# Engineering a nanobody against ketosteroid isomerase

Target, ketosteroid isomerase from Actinomycetes: MSTIPAAIERFVSATNDGDTEAFVAAFTPDAYLNDWGREFHGRDGVRSWSSTDNIGVQSHFDVVSVEQPDSPGTYVVVLRVSGNGYNGTGPLTFVLQDGLIARLIISE

Starting nanobody, numbered sequentially along the chain: ELQLVESGGGLVQAGGSLTVSCAASGFTLDDFNVGWSRQAPGKERELVAAIFTTGRIIYADTVKGRFTISRDNAKNTLYLQMNSLKPEDTAMYYCAAKEVSPDDEDEPSKLYWGQGTQVTVSG

Structure prediction before any mutation:
Amino acid sequence: MSTIPAAIERFVSATNDGDTEAFVAAFTPDAYLNDWGREFHGRDGVRSWSSTDNIGVQSHFDVVSVEQPDSPGTYVVVLRVSGNGYNGTGPLTFVLQDGLIARLIISE
Amino acid sequence: ELQLVESGGGLVQAGGSLTVSCAASGFTLDDFNVGWSRQAPGKERELVAAIFTTGRIIYADTVKGRFTISRDNAKNTLYLQMNSLKPEDTAMYYCAAKEVSPDDEDEPSKLYWGQGTQVTVSG
Repeated sequence: MSTIPAAIERFVSATNDGDTEAFVAAFTPDAYLNDWGREFHGRDGVRSWSSTDNIGVQSHFDVVSVEQPDSPGTYVVVLRVSGNGYNGTGPLTFVLQDGLIARLIISE
Repeated sequence: ELQLVESGGGLVQAGGSLTVSCAASGFTLDDFNVGWSRQAPGKERELVAAIFTTGRIIYADTVKGRFTISRDNAKNTLYLQMNSLKPEDTAMYYCAAKEVSPDDEDEPSKLYWGQGTQVTVSG
């Protein structure tokens, strides 16, 4: 297991704790989130996604693996997701900027 | 052997309707997250609609209010009803199924695809 960046740890723990403000704070102000083609922009977009698809459906995350491909600031984290929305295990791609999540891509 | 077979694609005029179907074999649709994705020429595949094992349904913003995903457990078949079709809906439509629990808990859930059915909307 590679060391997981603080912003991604916050993303996971805030989701598990149901802490919306901590969750949003893990992202840059102009963040981009893509959930299987559904796009969400900025912290307002991230908050909306969490309300409808994440914290609002009581998602719980277990980290399965962390990879850092050859691109600096990019992390692929495999999460086991449970809760009242989506249940399954798959990769999430995080691109960090200044220690915060600038892009989150969920495509599997 | 797990298999997904799409059918029902074709040519339709803008404003028209079409239903595509996906017959599943080798597994029970209720046990998988299931859905439809589409891919237009020169574009990436994008999710259109999904039904999760929890019963939650999601739609892409571009199709909300026009498309309806449903399943018939007796026929083990997934449907996508497409209304108010636009030329921008032209794409190959793929049925997909994703496991909740992978064989190895340390691996991603397996994702299975059908071969697709073409929908062409002329306007």

All structures and outcomes here are computed predictions, not measurements, and real binding may differ.

## CDR3 and CDR2 around the target's Y86

The first mutant changes K to M at position 98, in CDR3, and ranks higher than the starting design. The binder's K98 hydrogen-bonds to the target's Y86 and the backbone of E108, whereas M98 lies against W36 and Y86. A flexible, nonpolar side chain probably suits these aromatic rings better than a charged one. This mutant becomes the current lead.

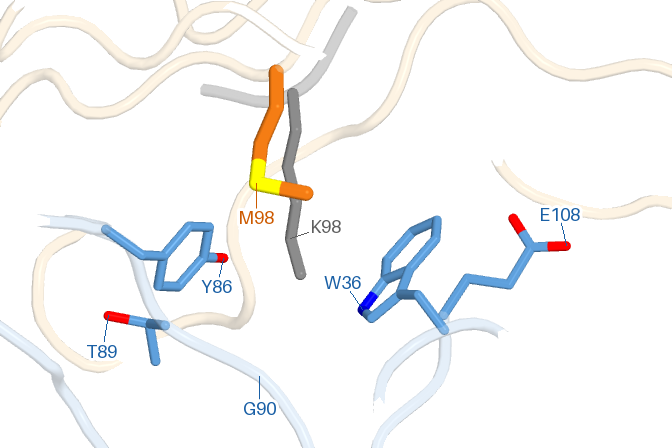
K to M at position 98, with the old side chain in gray, the new one in orange, and target residues W36, Y86, T89, G90 and E108 in blue. In every panel, a dashed line is a polar contact in that particular model; the discussion ignores those that don't recur across predictions.

Combining R to H at position 56, in CDR2, with M to R at position 98 is predicted to be neutral, so the current lead stands. H56 keeps a hydrogen bond to the target's T52 backbone but lacks arginine's salt bridge with D53. R98 leaves the target's W36, hydrogen-bonds to Y86 and meets E108. The substitutions may offset each other, or each may matter little.

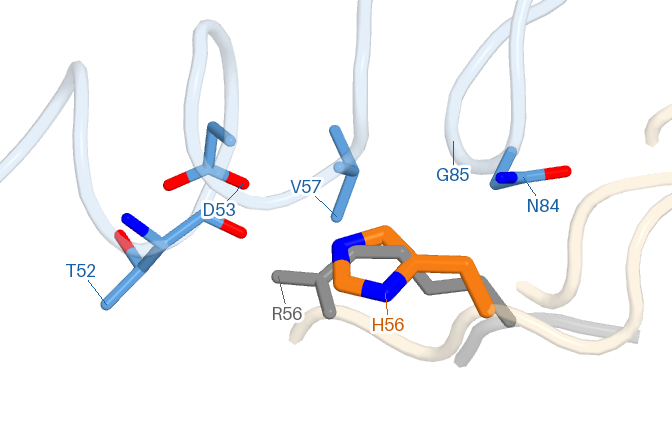
R to H at position 56, with target residues T52, D53, V57, N84 and G85.

With F to A at position 52, in CDR2, computed binding goes down sharply. The phenylalanine ring covers the target's G85 and Y86, while alanine reaches only Y86. Glycine leaves its backbone accessible, and a broad ring seems well suited to lying over it. F52 stays.

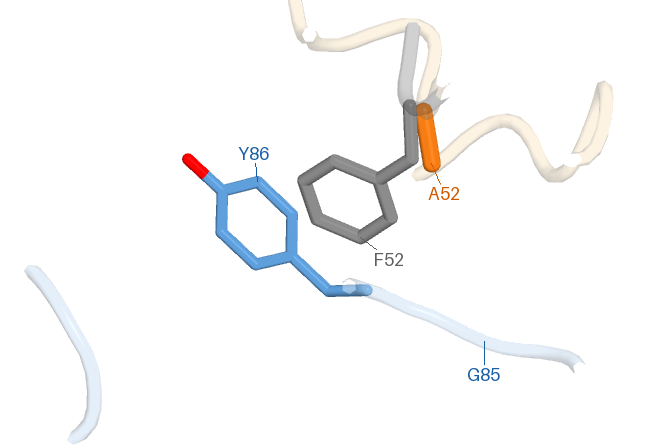
F to A at position 52, beside target residues G85 and Y86.

Changing T to S at position 54, also in CDR2, ranks lower and is not kept. Both residues hydrogen-bond to the backbone of the target's N84 and G85, and serine even adds contact with G85, so the contacts do not explain the loss. Threonine's branched side chain may hold the hydroxyl more steadily.

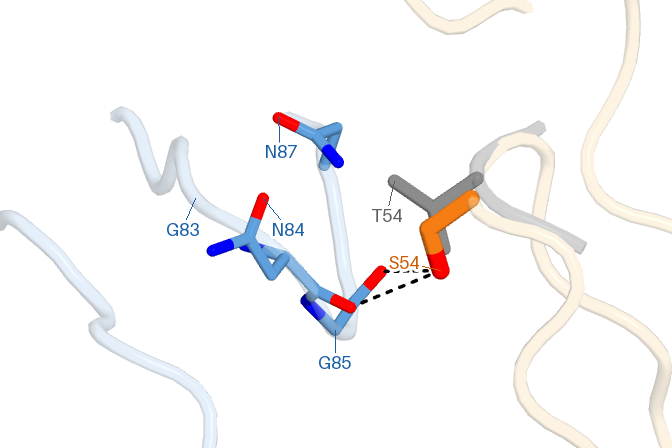
T to S at position 54, with target residues G83, N84, G85 and N87.

## CDR3 along the target's strands

The substitution of S to M at position 109 is predicted to be strongly deleterious and is discarded. The binder's S109 pairs backbone to backbone with the target's T89, and its hydroxyl also bonds to that backbone. With methionine, the nanobody cannot be placed reliably on the target. A long side chain without a hydroxyl may disrupt this close pairing.

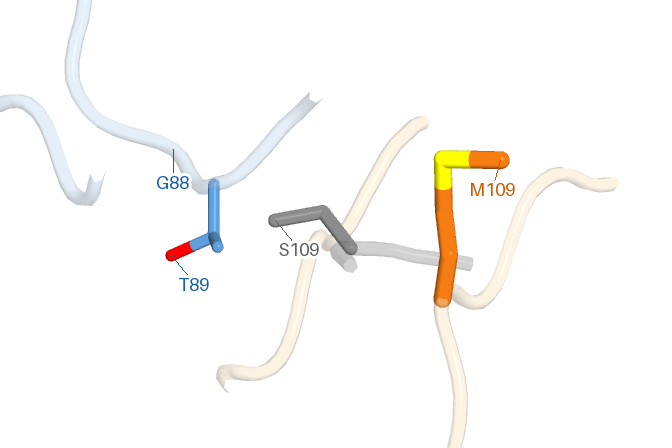
S to M at position 109, overlaid on the earlier design's pose, with target residues G88 and T89.

A mutant with E to R at position 105 underperforms in silico, so glutamate remains. In the current lead, E105 rests against the target's R80, whereas arginine only grazes D62, V64 and R80. Repulsion between the positive side chains is a plausible cause.

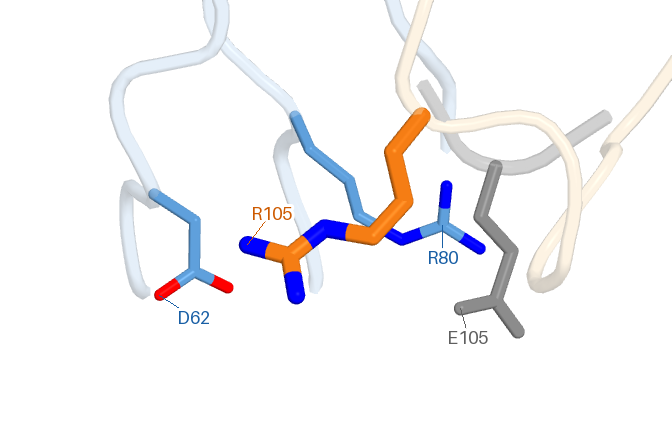
E to R at position 105, near target residues D62 and R80.

Changing V to I at position 100 leaves the ranking about the same. Either side chain sits against the target's loop residue N87. The binder's D106 gains contact with the target's V64, but with no evident advantage, and valine is retained.

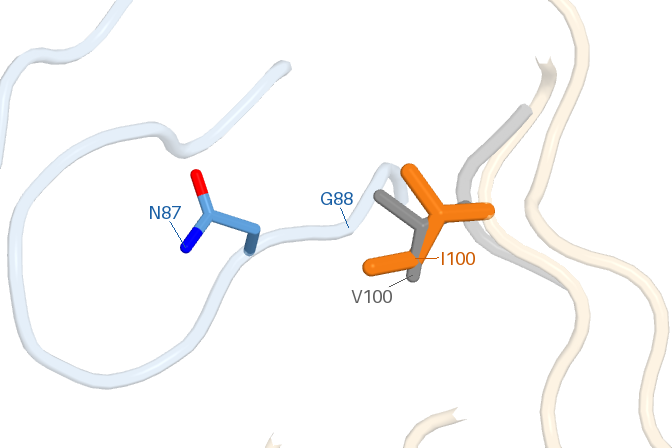
V to I at position 100, with target residues N87 and G88.

The next mutant pairs R to K at position 56 with S to F at position 101, and it outperforms the current lead in silico. K56 loses the salt bridge to the target's D53 but preserves the contacts with T52, V57 and G85. S101 has no persistent partner, whereas F101 spreads across the target's R80, V81, S82, N87 and G88. This newly covered surface is a plausible source of the gain, although neither substitution is tested alone. Both are carried forward.

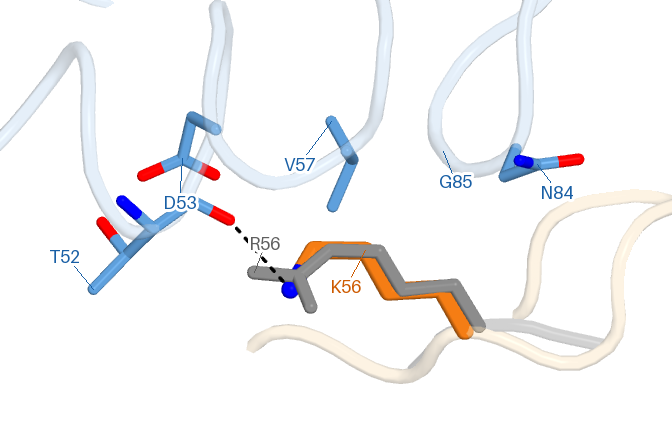
R to K at position 56, with target residues T52, D53, V57, N84 and G85.

## CDR2 beside the target's T52 and V57

With K to H at position 56, computed binding goes up, and this mutant becomes the current lead. Histidine makes the same contacts as lysine, bonding to the target's T52 backbone and touching V57 and G85. The differences lie around the target's W36, which gains a backbone hydrogen bond with the binder's framework residue L47 and contacts with its L111 and W113. The compact ring may let the whole nanobody settle a little differently.

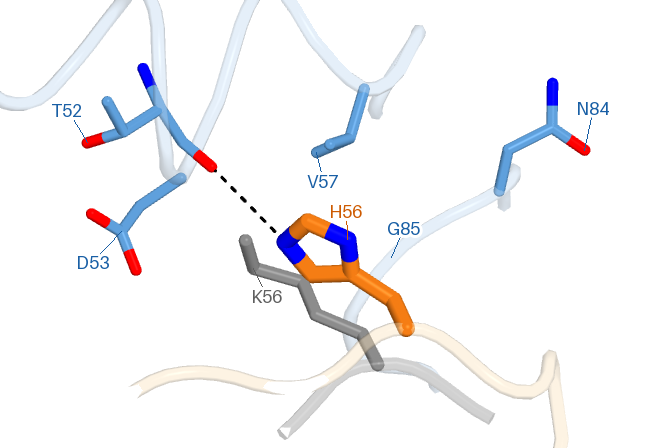
K to H at position 56, among target residues T52, D53, V57, N84 and G85.

Together, H to R at position 56 and M to R at position 98 are inferior by the score, and neither is kept. R56 loses contact with the target's G85, while R98 again exchanges W36 for E108. The binder's L111 and W113 lose their own contacts with E108, and its D106 leaves the target's V64. Arginine at 98 may compete with its neighbors for E108, but the loss cannot be assigned to either substitution.

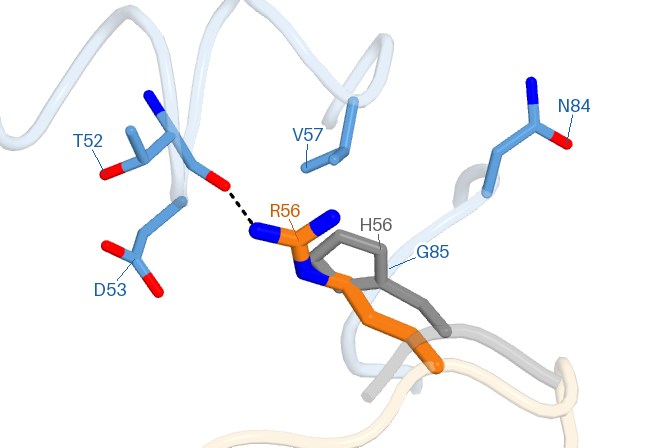
H to R at position 56, with target residues T52, D53, V57, N84 and G85.

## The CDRs facing the target's G85 to T89

A mutant carrying N to L at position 33, in CDR1, and E to W at position 105 ranks far lower and is dropped. The binder's N33 lies against the target's Y86 and hydrogen-bonds to the N87 backbone, while E105 now only brushes V64 and T89. The mutant has no dependable predicted placement. Leucine cannot supply asparagine's side-chain hydrogen bond and tryptophan adds considerable bulk, so either could contribute.

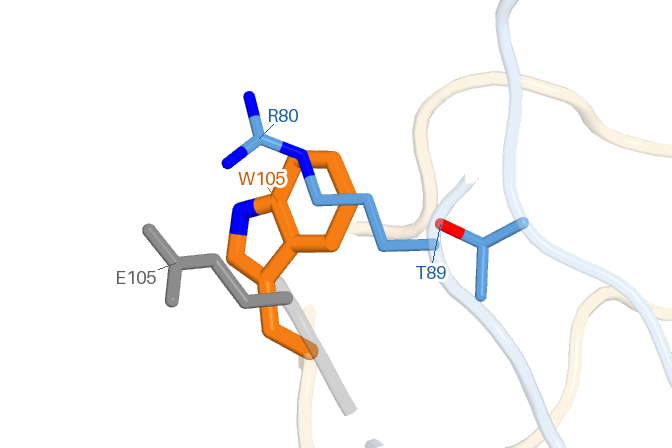
E to W at position 105, near target residues R80 and T89.

The substitution of F to Y at position 52 is predicted to be neutral, and phenylalanine stays. Tyrosine covers the target's G85 and Y86 in the same way. Set beside the alanine result, this suggests that the ring is what matters and that an added hydroxyl is merely tolerated.

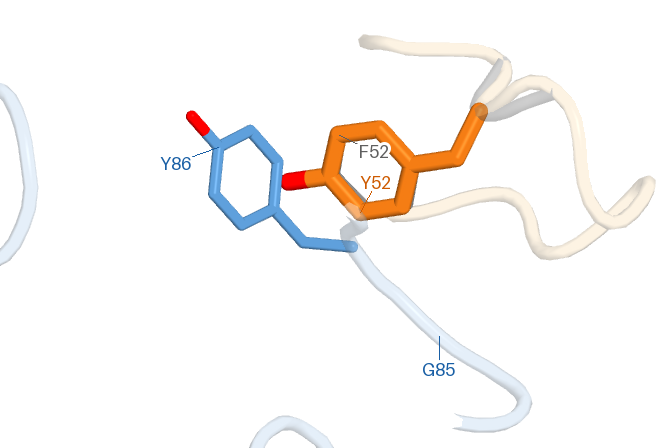
F to Y at position 52, beside target residues G85 and Y86.

Computed binding holds roughly steady with V to R at position 100. Arginine keeps the contact with the target's N87 and adds a hydrogen bond to it, while the binder's D106 loses touch with the target's V64. An extra hydrogen bond need not help, since water can often satisfy the same groups. The current lead is unchanged.

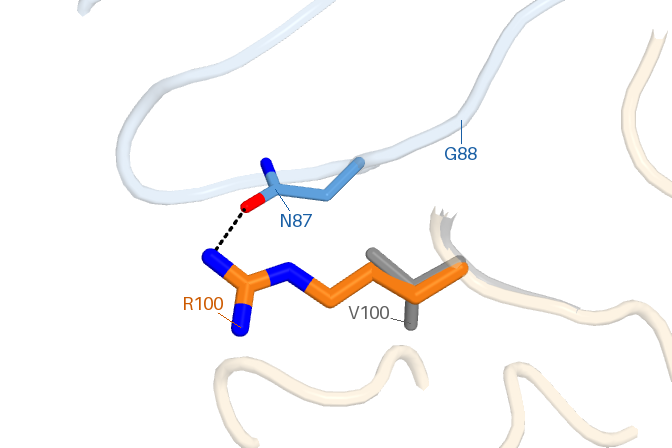
V to R at position 100, with target residues N87 and G88.

Changing S to Y at position 109 is far inferior by the score, so serine remains. The hydrogen bonds to the target's T89 disappear, and tyrosine makes only glancing contact there. Elsewhere, the binder's L47 loses its backbone bond to W36, F52 leaves G85, and F101 leaves V81. New contacts from the binder's H56 and P108, to D53 and T89 respectively, do not compensate. As with methionine, a large side chain appears to prevent close approach to the target's strand.

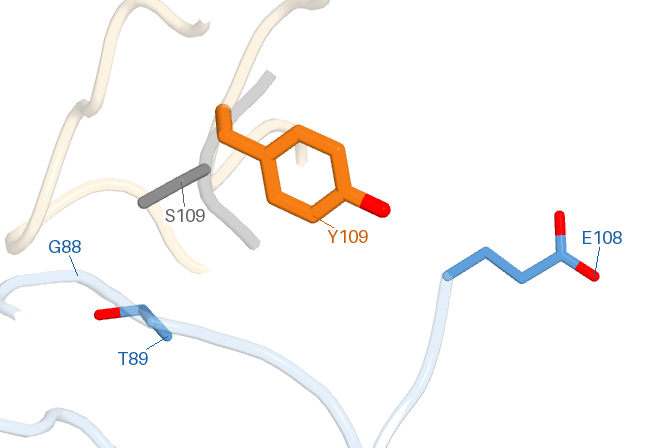
S to Y at position 109, with target residues G88, T89 and E108.

## Side chains near the target's R38 and T89

A mutant with I to L at position 58, in CDR2, ranks about level with the current lead and is not adopted. Both isomers lean on the target's R38, which suggests that this contact is insensitive to where the side chain branches.

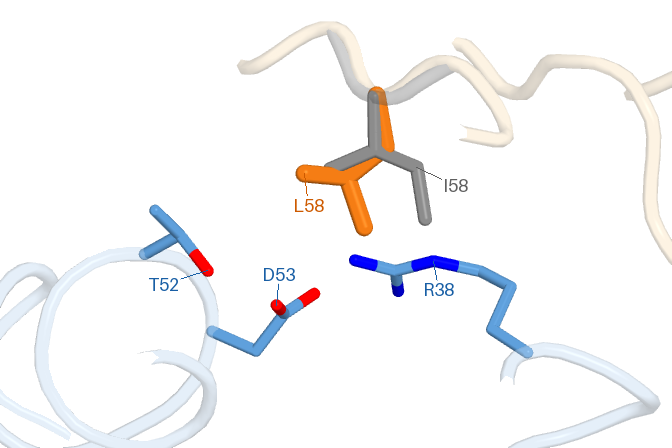
I to L at position 58, with target residues R38, T52 and D53.

The substitution of E to T at position 107, in CDR3, is predicted to be neutral. Glutamate and threonine each only skim the target's T89, so removing the charge probably alters little at the interface. E107 is retained.

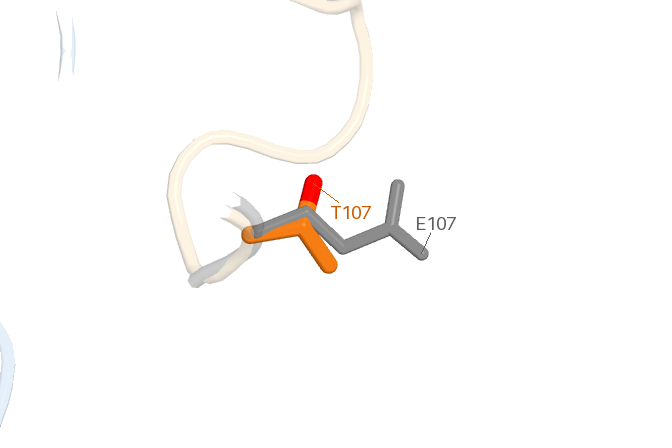
E to T at position 107, with no target residue close enough to be drawn.

## CDR1 and CDR3 at the target's N87

With N to M at position 33, computed binding goes down steeply, and asparagine stays. N33 contacts the target's Y86 and bonds to the N87 backbone, but the methionine mutant cannot be positioned with confidence. This single substitution suggests that the small polar amide is important, and that leucine here could have sufficed to cause the earlier double mutant's decline.

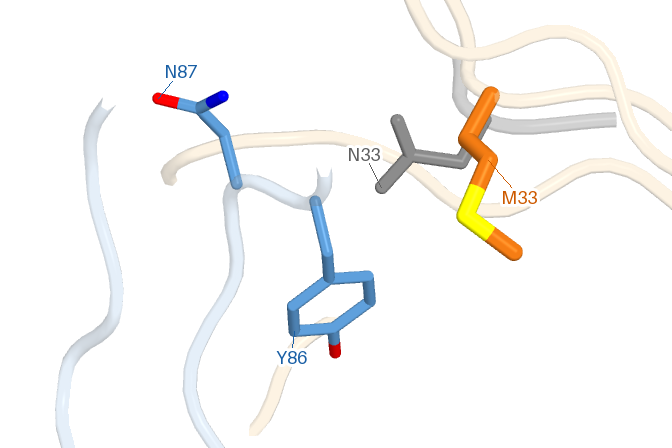
N to M at position 33, beside target residues Y86 and N87.

Changing V to S at position 100 performs about equally in silico, and valine remains. Serine replaces packing against the target's N87 with a hydrogen bond to its backbone. Since isoleucine and arginine are also tolerated, this position seems to accept varied size and polarity.

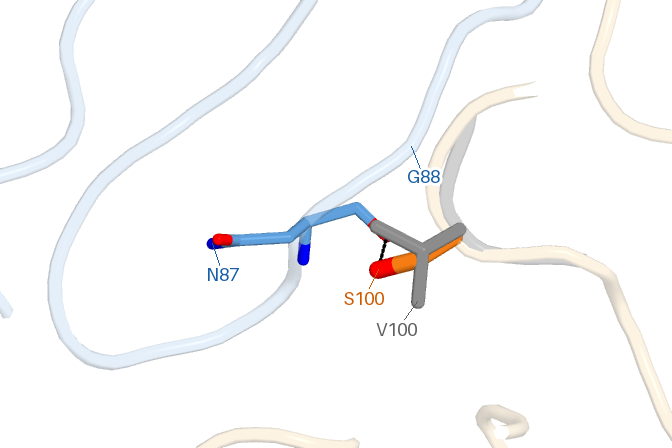
V to S at position 100, with target residues N87 and G88.

## The whole interface

The best design carries R to H at position 56 (by way of lysine), K to M at position 98 and S to F at position 101. It ranks far higher than the starting nanobody, and its interface is predicted with confidence.

Final sequence: ELQLVESGGGLVQAGGSLTVSCAASGFTLDDFNVGWSRQAPGKERELVAAIFTTGHIIYADTVKGRFTISRDNAKNTLYLQMNSLKPEDTAMYYCAAMEVFPDDEDEPSKLYWGQGTQVTVSG

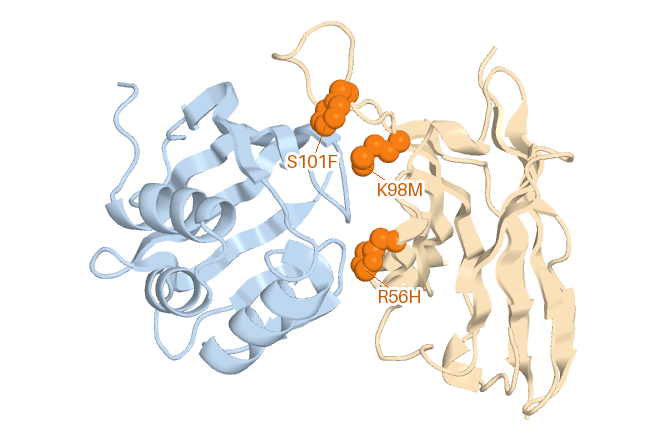
The final complex, with the target in pale blue, the binder in pale orange and the side chains that differ from the start as orange spheres.

The predictions favor a binder that meets the target's backbone from N84 to T89 with small polar side chains: asparagine at 33, threonine at 54 and serine at 109. Around these, they favor an aromatic ring at 52 over the target's G85 and Y86, methionine at 98 against W36 and Y86, and histidine rather than lysine at 56 beside T52 and V57. Phenylalanine at 101 probably helps by covering the target's surface around R80 and G88, while the binder's L47, L111 and W113 gather around W36.

Binder positions 58, 100 and 107 tolerate the substitutions tried, without predicted gain. The predictions weigh most heavily against bulky residues at 109, nonpolar replacements at 33 and removal of the ring at 52, and they also disfavor serine at 54 and arginine at 105.